# Tuning a nanobody against an ABM domain

The surface this nanobody covers is a patchwork of helix, strand and loop on an ABM domain-containing protein from Rhodobacterales. All structures and effects here come from computation, not from experiment.

Target: MPIVAVGGLMPHPLRLGRFIALSQDSLKQASAHPGNLHAATHLFGVRAWSLTVWQDTAAMQDYARTGAHLQAMREISKVALASRFHRYPSDVVPSFAEARAVWLRAGRAD

Starting nanobody: QVQLVESGGGLVQAEGSLRLSCLVSGDIFNVLSMGWYRQAPGKQREFVARINSFLIIAYADSVRGRFTISKDNSKKTLYLQMGSLQPEDTAVYYCRLVARRFYWGQGTQVTVSS

Here is the predicted structure of the unmutated complex.
């Protein structure tokens, strides 16, 4: 079952250059990963959005724990004022609007 | 109904070249990316190259500098120009198209003899 990972982040304005560098390196890593089905970023509103789609959970976890993405996660509190990631199963590639809606609903569930 | 049909595979000597083609038949909207993957016997399918709708290209490190991905929208065809081929490039090569759904071709065999 494919897995969608959607991130919503508010870049730190004084660290924008580093934020962009980490984001681009993570995107390159995702795009090259054999289990990746789709990888993209999008600016909308006050947030930078990431959208990746993976063939299964194992592929997504392998991407997340290594390389450029691991480095981005280690620095995330320095380069972003806020960040939250959400993952969910999907047998289609969502639009950014669809993924943002899921992300928003998940953030309101306690 | 969307189909991907690969062609251009075959047997080639080491250091040789091949050009793979992937014809997209049927109507498909909002193509996000197309790419090439390969699977050698006993191994997992691996990424080779991808081109997205903004013409941003990615290559696996093992093929960078030797392979070139391109597409011709008027012919609905994706290409992989493979140069400096080595026996390690021997595999079934698959075309993949990503839109709202994912589509795979049937594969074409590439065999590189030493």
């Amino acid at each position: 079952m494919p897995i969608v990972a959607v991130g919503g982040l508010m870049p730190h304005p004084l660290r924008l250059g580093r934020f962009i560098a980490l984001s681009q390196d993570s995107l390159k890593q995702a795009s090259a990963h054999p289990g990746n089905l789709h990888a993209a970023t999008h600016l909308f509103g006050v947030r930078a959005w990431s959208l990746t789609v993976w063939q299964d959970t194992a592929a997504m976890q392998d991407y997340a724990r290594t390389g450029a993405h691991l480095q981005a996660m280690r620095e995330i509190s320095k380069v972003a004022l806020a960040s939250r990631f959400h993952r969910y199963p999907s047998d289609v590639v969502p639009s950014f609007a669809e993924a943002r809606a899921v992300w928003l609903r998940a953030g309101r569930a306690d | 109904q969307v189909q991907l049909v690969e062609s251009g595979g075959g047997l080639v000597q080491a250091e040789g070249s091949l050009r793979l083609s992937c014809l997209v038949s049927g109507d498909i909207f909002n193509v996000l990316s197309m790419g090439w993957y390969r699977q050698a016997p006993g191994k997992q399918r691996e990424f080779v190259a991808r081109i997205n709708s903004f013409l941003i290209i990615a290559y696996a490190d093992s093929v960078r500098g030797r392979f070139t991905i391109s597409k011709d929208n008027s012919k609905k065809t994706l290409y992989l120009q493979m140069g400096s081929l080595q026996p390690e490039d021997t595999a079934v090569y698959y075309c993949r198209l990503v839109a709202r759904r994912f589509y795979w071709g049937q594969g074409t065999q590439v065999t590189v003899s030493s």

Numbering runs sequentially along each chain, with no antibody scheme. Each mutant is made from, and compared with, the baseline: the best design so far.

## 1. Binder positions 32 and 98

Problem: Before p.Leu32Thr + p.Val98Ala goes on an order sheet, tell me: does it hurt predicted binding?

Solution: Yes, badly. Leu32 in CDR1 rests against target His38 and Val93, while Val98 in CDR3 grazes those two and Leu37. With both side chains smaller, no reliable complex emerges. Lost hydrophobic surface is a plausible cause, though neither swap is isolated.

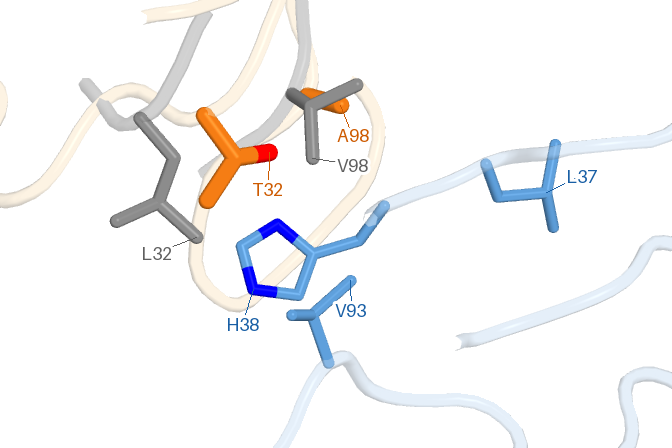
Swaps p.Leu32Thr + p.Val98Ala beside target Leu37, His38 and Val93, with old side chains gray, new ones orange and target residues blue. Each close-up shows one of several predicted models, with close polar atoms joined by dashes; only those that persist from model to model count as bonds in the text.

## 2. Binder positions 50 and 100

Problem: Is predicted binding lower or higher after p.Arg50Gly + p.Arg100Leu?

Solution: Much lower. Arg50 in CDR2 hydrogen-bonds to the backbone of target Ser31. Arg100 in CDR3 lies against target Val92, forms a backbone-to-backbone hydrogen bond with Val93 and makes a salt bridge with Glu98. Neither replacement offers a polar side chain, and the mutant cannot be placed with confidence.

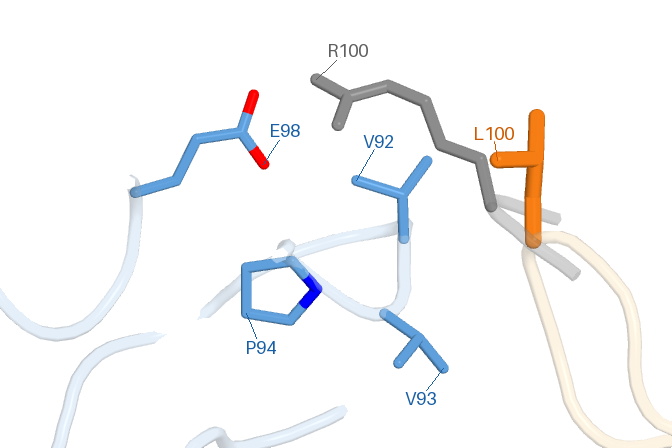
Swap p.Arg100Leu with target Val92, Val93, Pro94 and Glu98.

## 3. Binder positions 50 and 98

Problem: If p.Arg50Leu + p.Val98Asn were made, would modelled binding suffer?

Solution: Yes, severely. Leucine cannot supply Arg50's hydrogen bond to target Ser31, and asparagine puts a polar amide near target Leu37 and Val93. Either could explain why the binding position becomes uncertain.

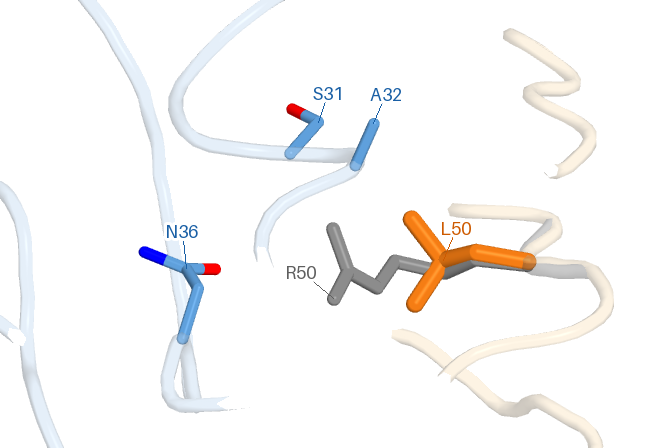
Swap p.Arg50Leu, laid onto the earlier design's pose, with target Ser31, Ala32 and Asn36.

## 4. Binder position 33

Problem: Is the effect of p.Ser33Leu on predicted affinity enhancing, neutral or detrimental?

Solution: Strongly enhancing. Ser33 in CDR1 makes no consistent contact, whereas leucine reaches Leu37 on a target strand. The binder's Phe102 also gains contacts with target Asp91 and Val92, suggesting that the new hydrophobic contact helps seat CDR3. This mutant becomes the baseline.

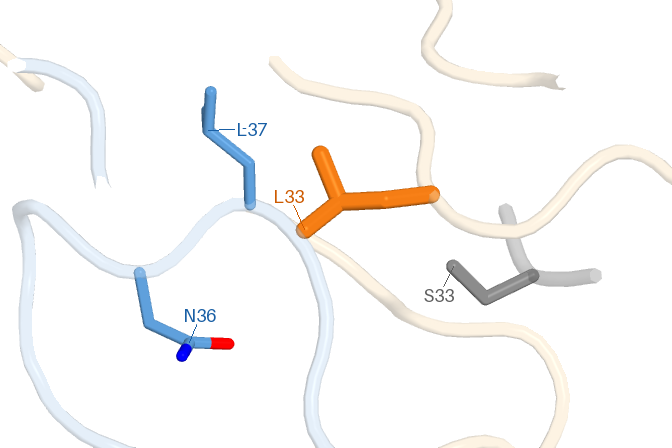
Swap p.Ser33Leu with target Asn36 and Leu37.

## 5. Binder position 58

Problem: Does p.Ala58Lys do anything to computed binding?

Solution: Yes, it weakens it. Both residues at this CDR2 position touch Ala32 in a target helix, so the contacts alone do not explain the drop. Perhaps a long, charged side chain is ill suited to this spot, where it finds no salt bridge.

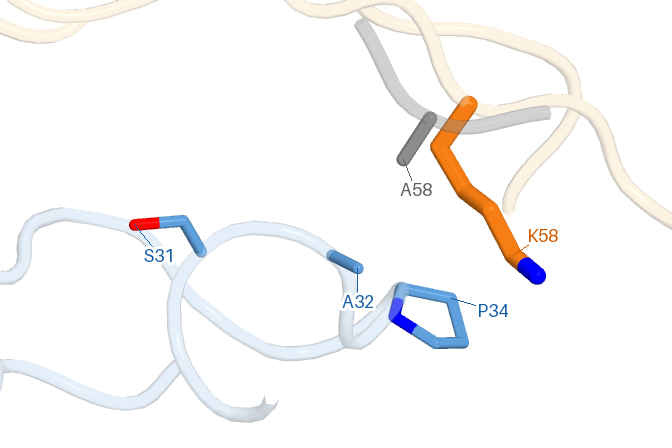
Swap p.Ala58Lys with target Ser31, Ala32 and Pro34.

## 6. Binder positions 32 and 100

Problem: Before ordering p.Leu32Phe + p.Arg100Pro, should we expect it to hurt binding?

Solution: Yes, predicted binding suffers. Phe32 keeps leucine's contacts with target His38 and Val93, and binder Phe54 newly meets target Ser31. Pro100 retains the backbone hydrogen bond to Val93 and leans on that residue, but loses Val92 and the Glu98 salt bridge. Those losses may matter, though phenylalanine's bulk could contribute too.

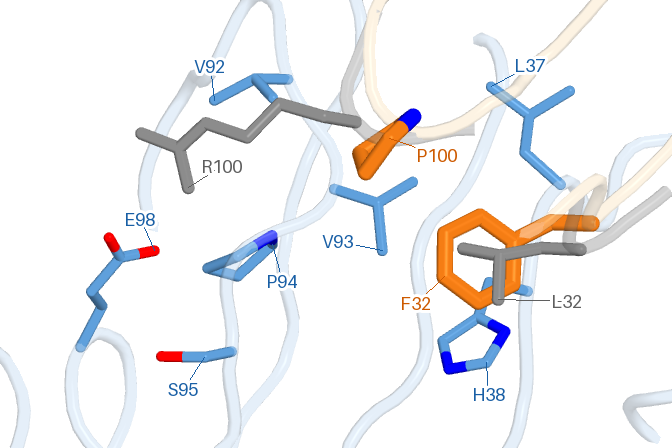
Swaps p.Leu32Phe + p.Arg100Pro with target residues including His38, Val92, Val93 and Glu98.

## 7. Binder position 102

Problem: Does p.Phe102Ala leave modelled binding lower or higher?

Solution: Far lower. This CDR3 ring touches target Pro2, Leu37, Asp91, Val92 and Val93, bridging separate stretches of chain. A methyl group cannot span that largely hydrophobic patch, and this swap alone leaves no dependable model of the complex.

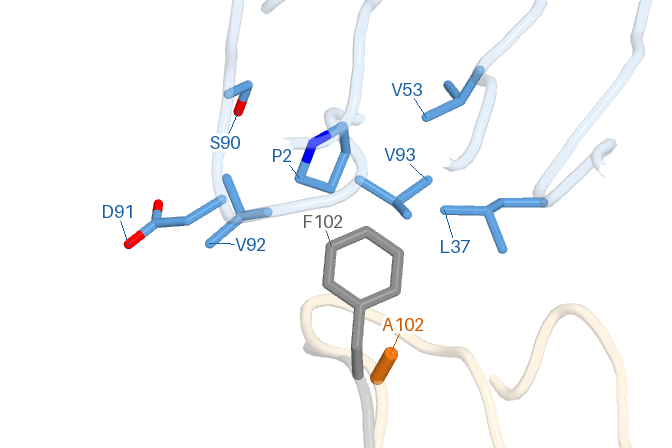
Swap p.Phe102Ala with target residues including Pro2, Leu37, Asp91, Val92 and Val93.

## 8. Binder positions 32 and 56

Problem: With p.Leu32Gly + p.Ile56Glu, would predicted binding suffer?

Solution: Yes, greatly. Gly32 has no side chain to lay against target His38 and Val93. In CDR2, Ile56 touches target Ser31, but glutamate holds no lasting contact. Two contacts through nonpolar side chains vanish together, so their shares are unknown.

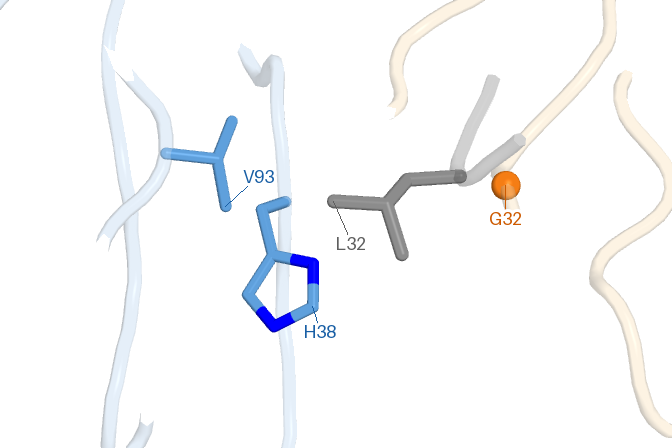
Swap p.Leu32Gly with target His38 and Val93.

## 9. Binder position 33

Problem: How would you classify p.Leu33His for predicted affinity: enhancing, neutral or detrimental?

Solution: Highly detrimental. Leucine sits against target Leu37, while histidine only brushes Leu37 and His38. Binder Arg50 gains a hydrogen bond to the backbone of target Asn36, but this apparently cannot make up for trading a hydrophobic side chain for a polar ring.

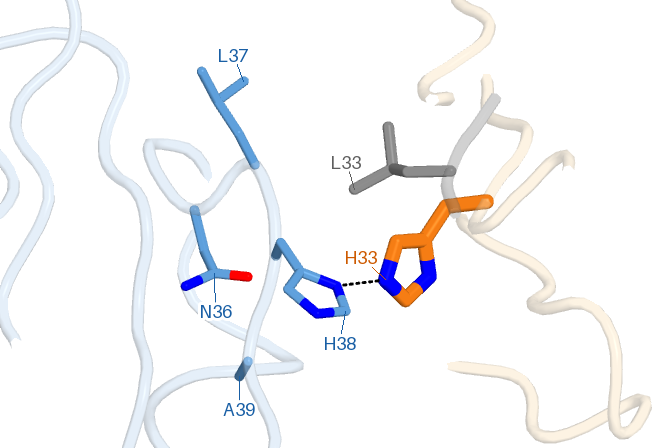
Swap p.Leu33His with target Asn36, Leu37, His38 and Ala39.

## 10. Binder positions 33 and 56

Problem: Does p.Leu33Phe + p.Ile56Gly change computed binding at all?

Solution: Yes, it weakens it sharply. Phe33 still meets target Leu37, while Gly56 gives up isoleucine's contact with target Ser31. The ring may fit poorly, the isoleucine may be missed, or both.

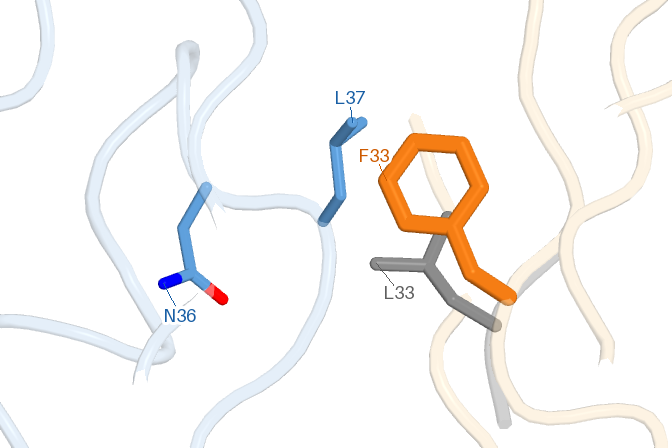
Swap p.Leu33Phe with target Asn36 and Leu37.

## 11. Binder positions 28 and 58

Problem: Before I order p.Ile28Val + p.Ala58Val, tell me: does it hurt predicted binding?

Solution: No, it helps. Position 28 in CDR1 has no regular target contact with either residue. Val58 keeps alanine's contact with target Ala32 and adds Pro34, a natural partner for a compact hydrophobic group. That is a plausible explanation, but neither swap is tested alone. Both enter the baseline.

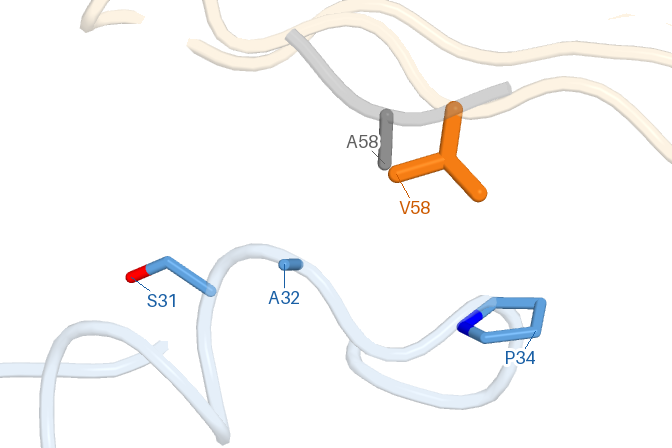
Swap p.Ala58Val with target Ser31, Ala32 and Pro34.

## 12. Binder position 101

Problem: Is modelled binding lower or higher after p.Arg101Phe?

Solution: Neither; it is essentially the same. Arginine and phenylalanine at this CDR3 position both lie against target Val92, so the contact seems to need no charge. The baseline keeps Arg101.

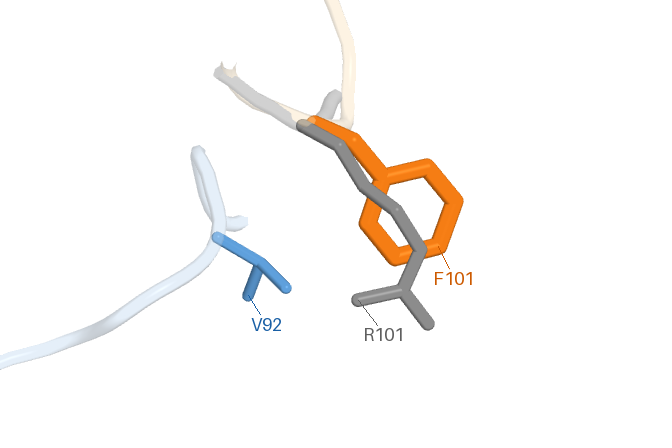
Swap p.Arg101Phe with target Val92.

## 13. Binder positions 50 and 100

Problem: If p.Arg50Leu + p.Arg100Met were made, would predicted binding suffer?

Solution: Yes, heavily. In this baseline, Arg50 hydrogen-bonds to the backbone of both target Ser31 and His33, which leucine's side chain cannot do. Methionine keeps some of Arg100's reach but has no charge for target Glu98. No trustworthy bound arrangement appears, suggesting that nonpolar bulk cannot replace both arginines.

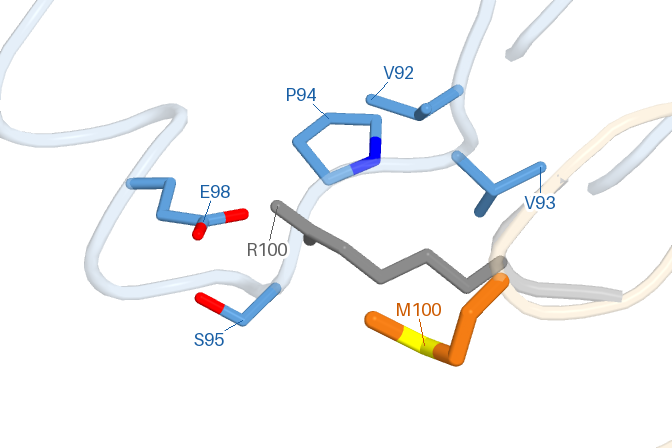
Swap p.Arg100Met with target Val92, Val93, Pro94, Ser95 and Glu98.

## 14. Binder position 33

Problem: Classify the expected effect of p.Leu33Met on affinity: enhancing, neutral or detrimental?

Solution: Neutral. Flexible, hydrophobic methionine preserves the contact with target Leu37. Binder Val98 loses its own contact with that residue, at no evident cost. Leu33 stays in the baseline.

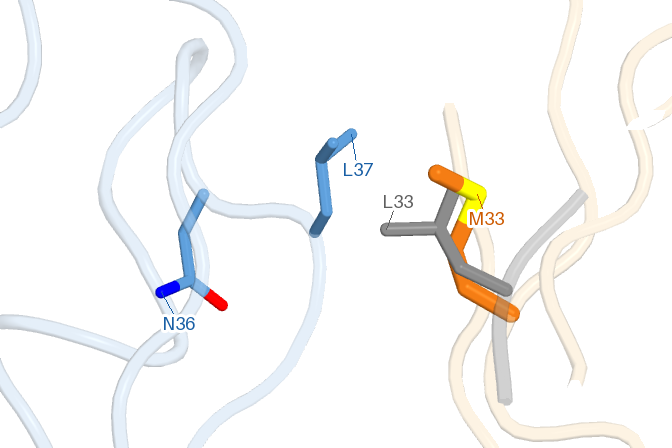
Swap p.Leu33Met with target Asn36 and Leu37.

## 15. Binder position 33

Problem: Does p.Leu33Ile do anything to predicted binding?

Solution: Yes, it weakens it greatly. Isoleucine still touches target Leu37, so the contacts offer no explanation. Shape may: isoleucine branches right next to the backbone, whereas leucine branches farther out and methionine not at all.

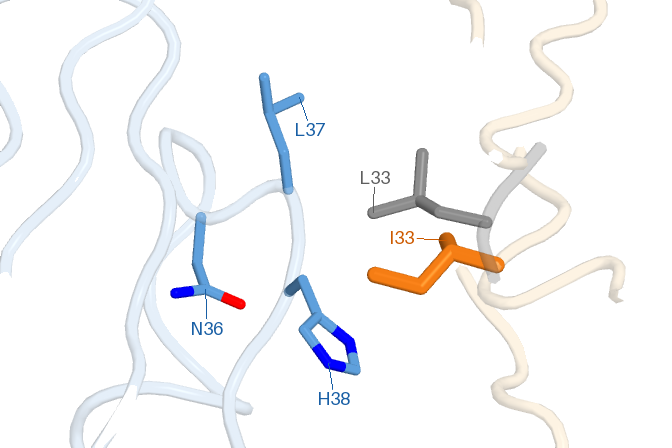
Swap p.Leu33Ile with target Asn36, Leu37 and His38.

## 16. Binder positions 100 and 102

Problem: Before p.Arg100Glu + p.Phe102Tyr is ordered, do you expect it to hurt binding?

Solution: Yes, predicted binding falls steeply. Tyr102 keeps all of phenylalanine's partners. Glu100 holds the backbone bond to target Val93 but loses Val92 and the salt bridge to target Glu98. Repulsion between the glutamates is plausible, although tyrosine's added hydroxyl may also carry a cost.

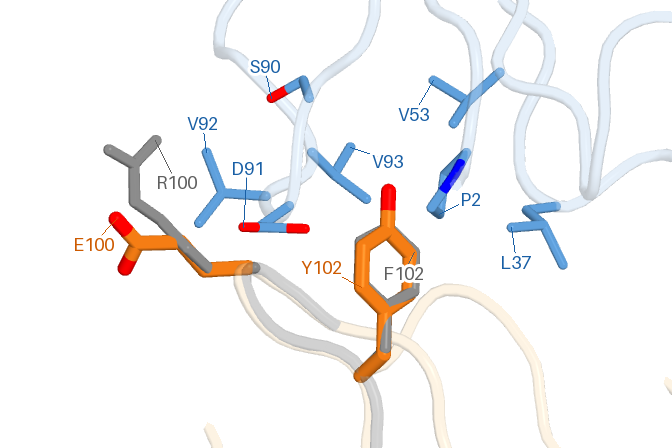
Swaps p.Arg100Glu + p.Phe102Tyr with target residues including Pro2, Leu37, Asp91, Val92 and Val93.

## 17. Binder position 29

Problem: Is computed binding lower or higher after p.Phe29Pro?

Solution: Neither; it holds about steady. This CDR1 position makes no persistent target contact before or after, which may explain why so drastic a swap is tolerated. The baseline keeps Phe29.

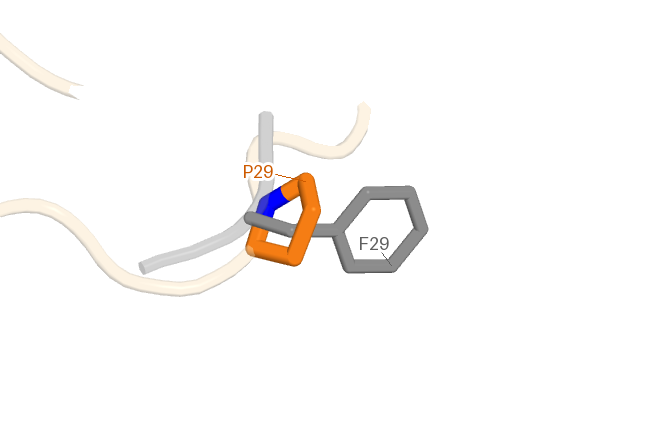
Swap p.Phe29Pro, with no target residue near enough to be drawn.

## What this target wants from a binder

The best design is mutant 11, carrying p.Ile28Val + p.Ser33Leu + p.Ala58Val. It is predicted to bind far better than the starting nanobody, with moderate confidence in the modelled interface.

Final nanobody: QVQLVESGGGLVQAEGSLRLSCLVSGDVFNVLLMGWYRQAPGKQREFVARINSFLIIVYADSVRGRFTISKDNSKKTLYLQMGSLQPEDTAVYYCRLVARRFYWGQGTQVTVSS

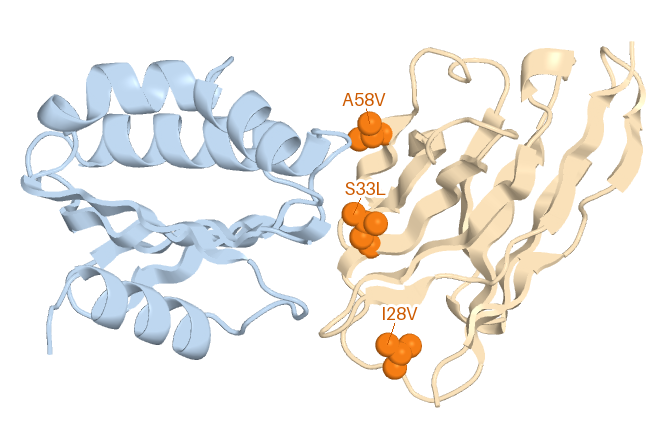
The final complex, with the target pale blue, the binder pale orange and side chains that differ from the start as orange spheres.

The predictions favor hydrophobic cover over target Leu37, Val92 and Val93. Single swaps give the clearest evidence: keep the large Phe102 ring, and use leucine or methionine at binder position 33. Leu32 and Val98 also line this region, though they are changed only alongside other residues. At binder position 58, facing target Ala32 and Pro34, a compact nonpolar side chain appears preferable.

Around this patch, the predictions favor keeping Arg50 for hydrogen bonds to the target backbone, Arg100 for its salt bridge to target Glu98, and Ile56 in CDR2. Every mutant replacing one of these fares worse, but always with a second swap present. Binder positions 29 and 101 each tolerate the one replacement tried.

On the same computed evidence, avoid serine, histidine or isoleucine at binder position 33, lysine at 58, alanine at 102, and removing Arg50 and Arg100 together.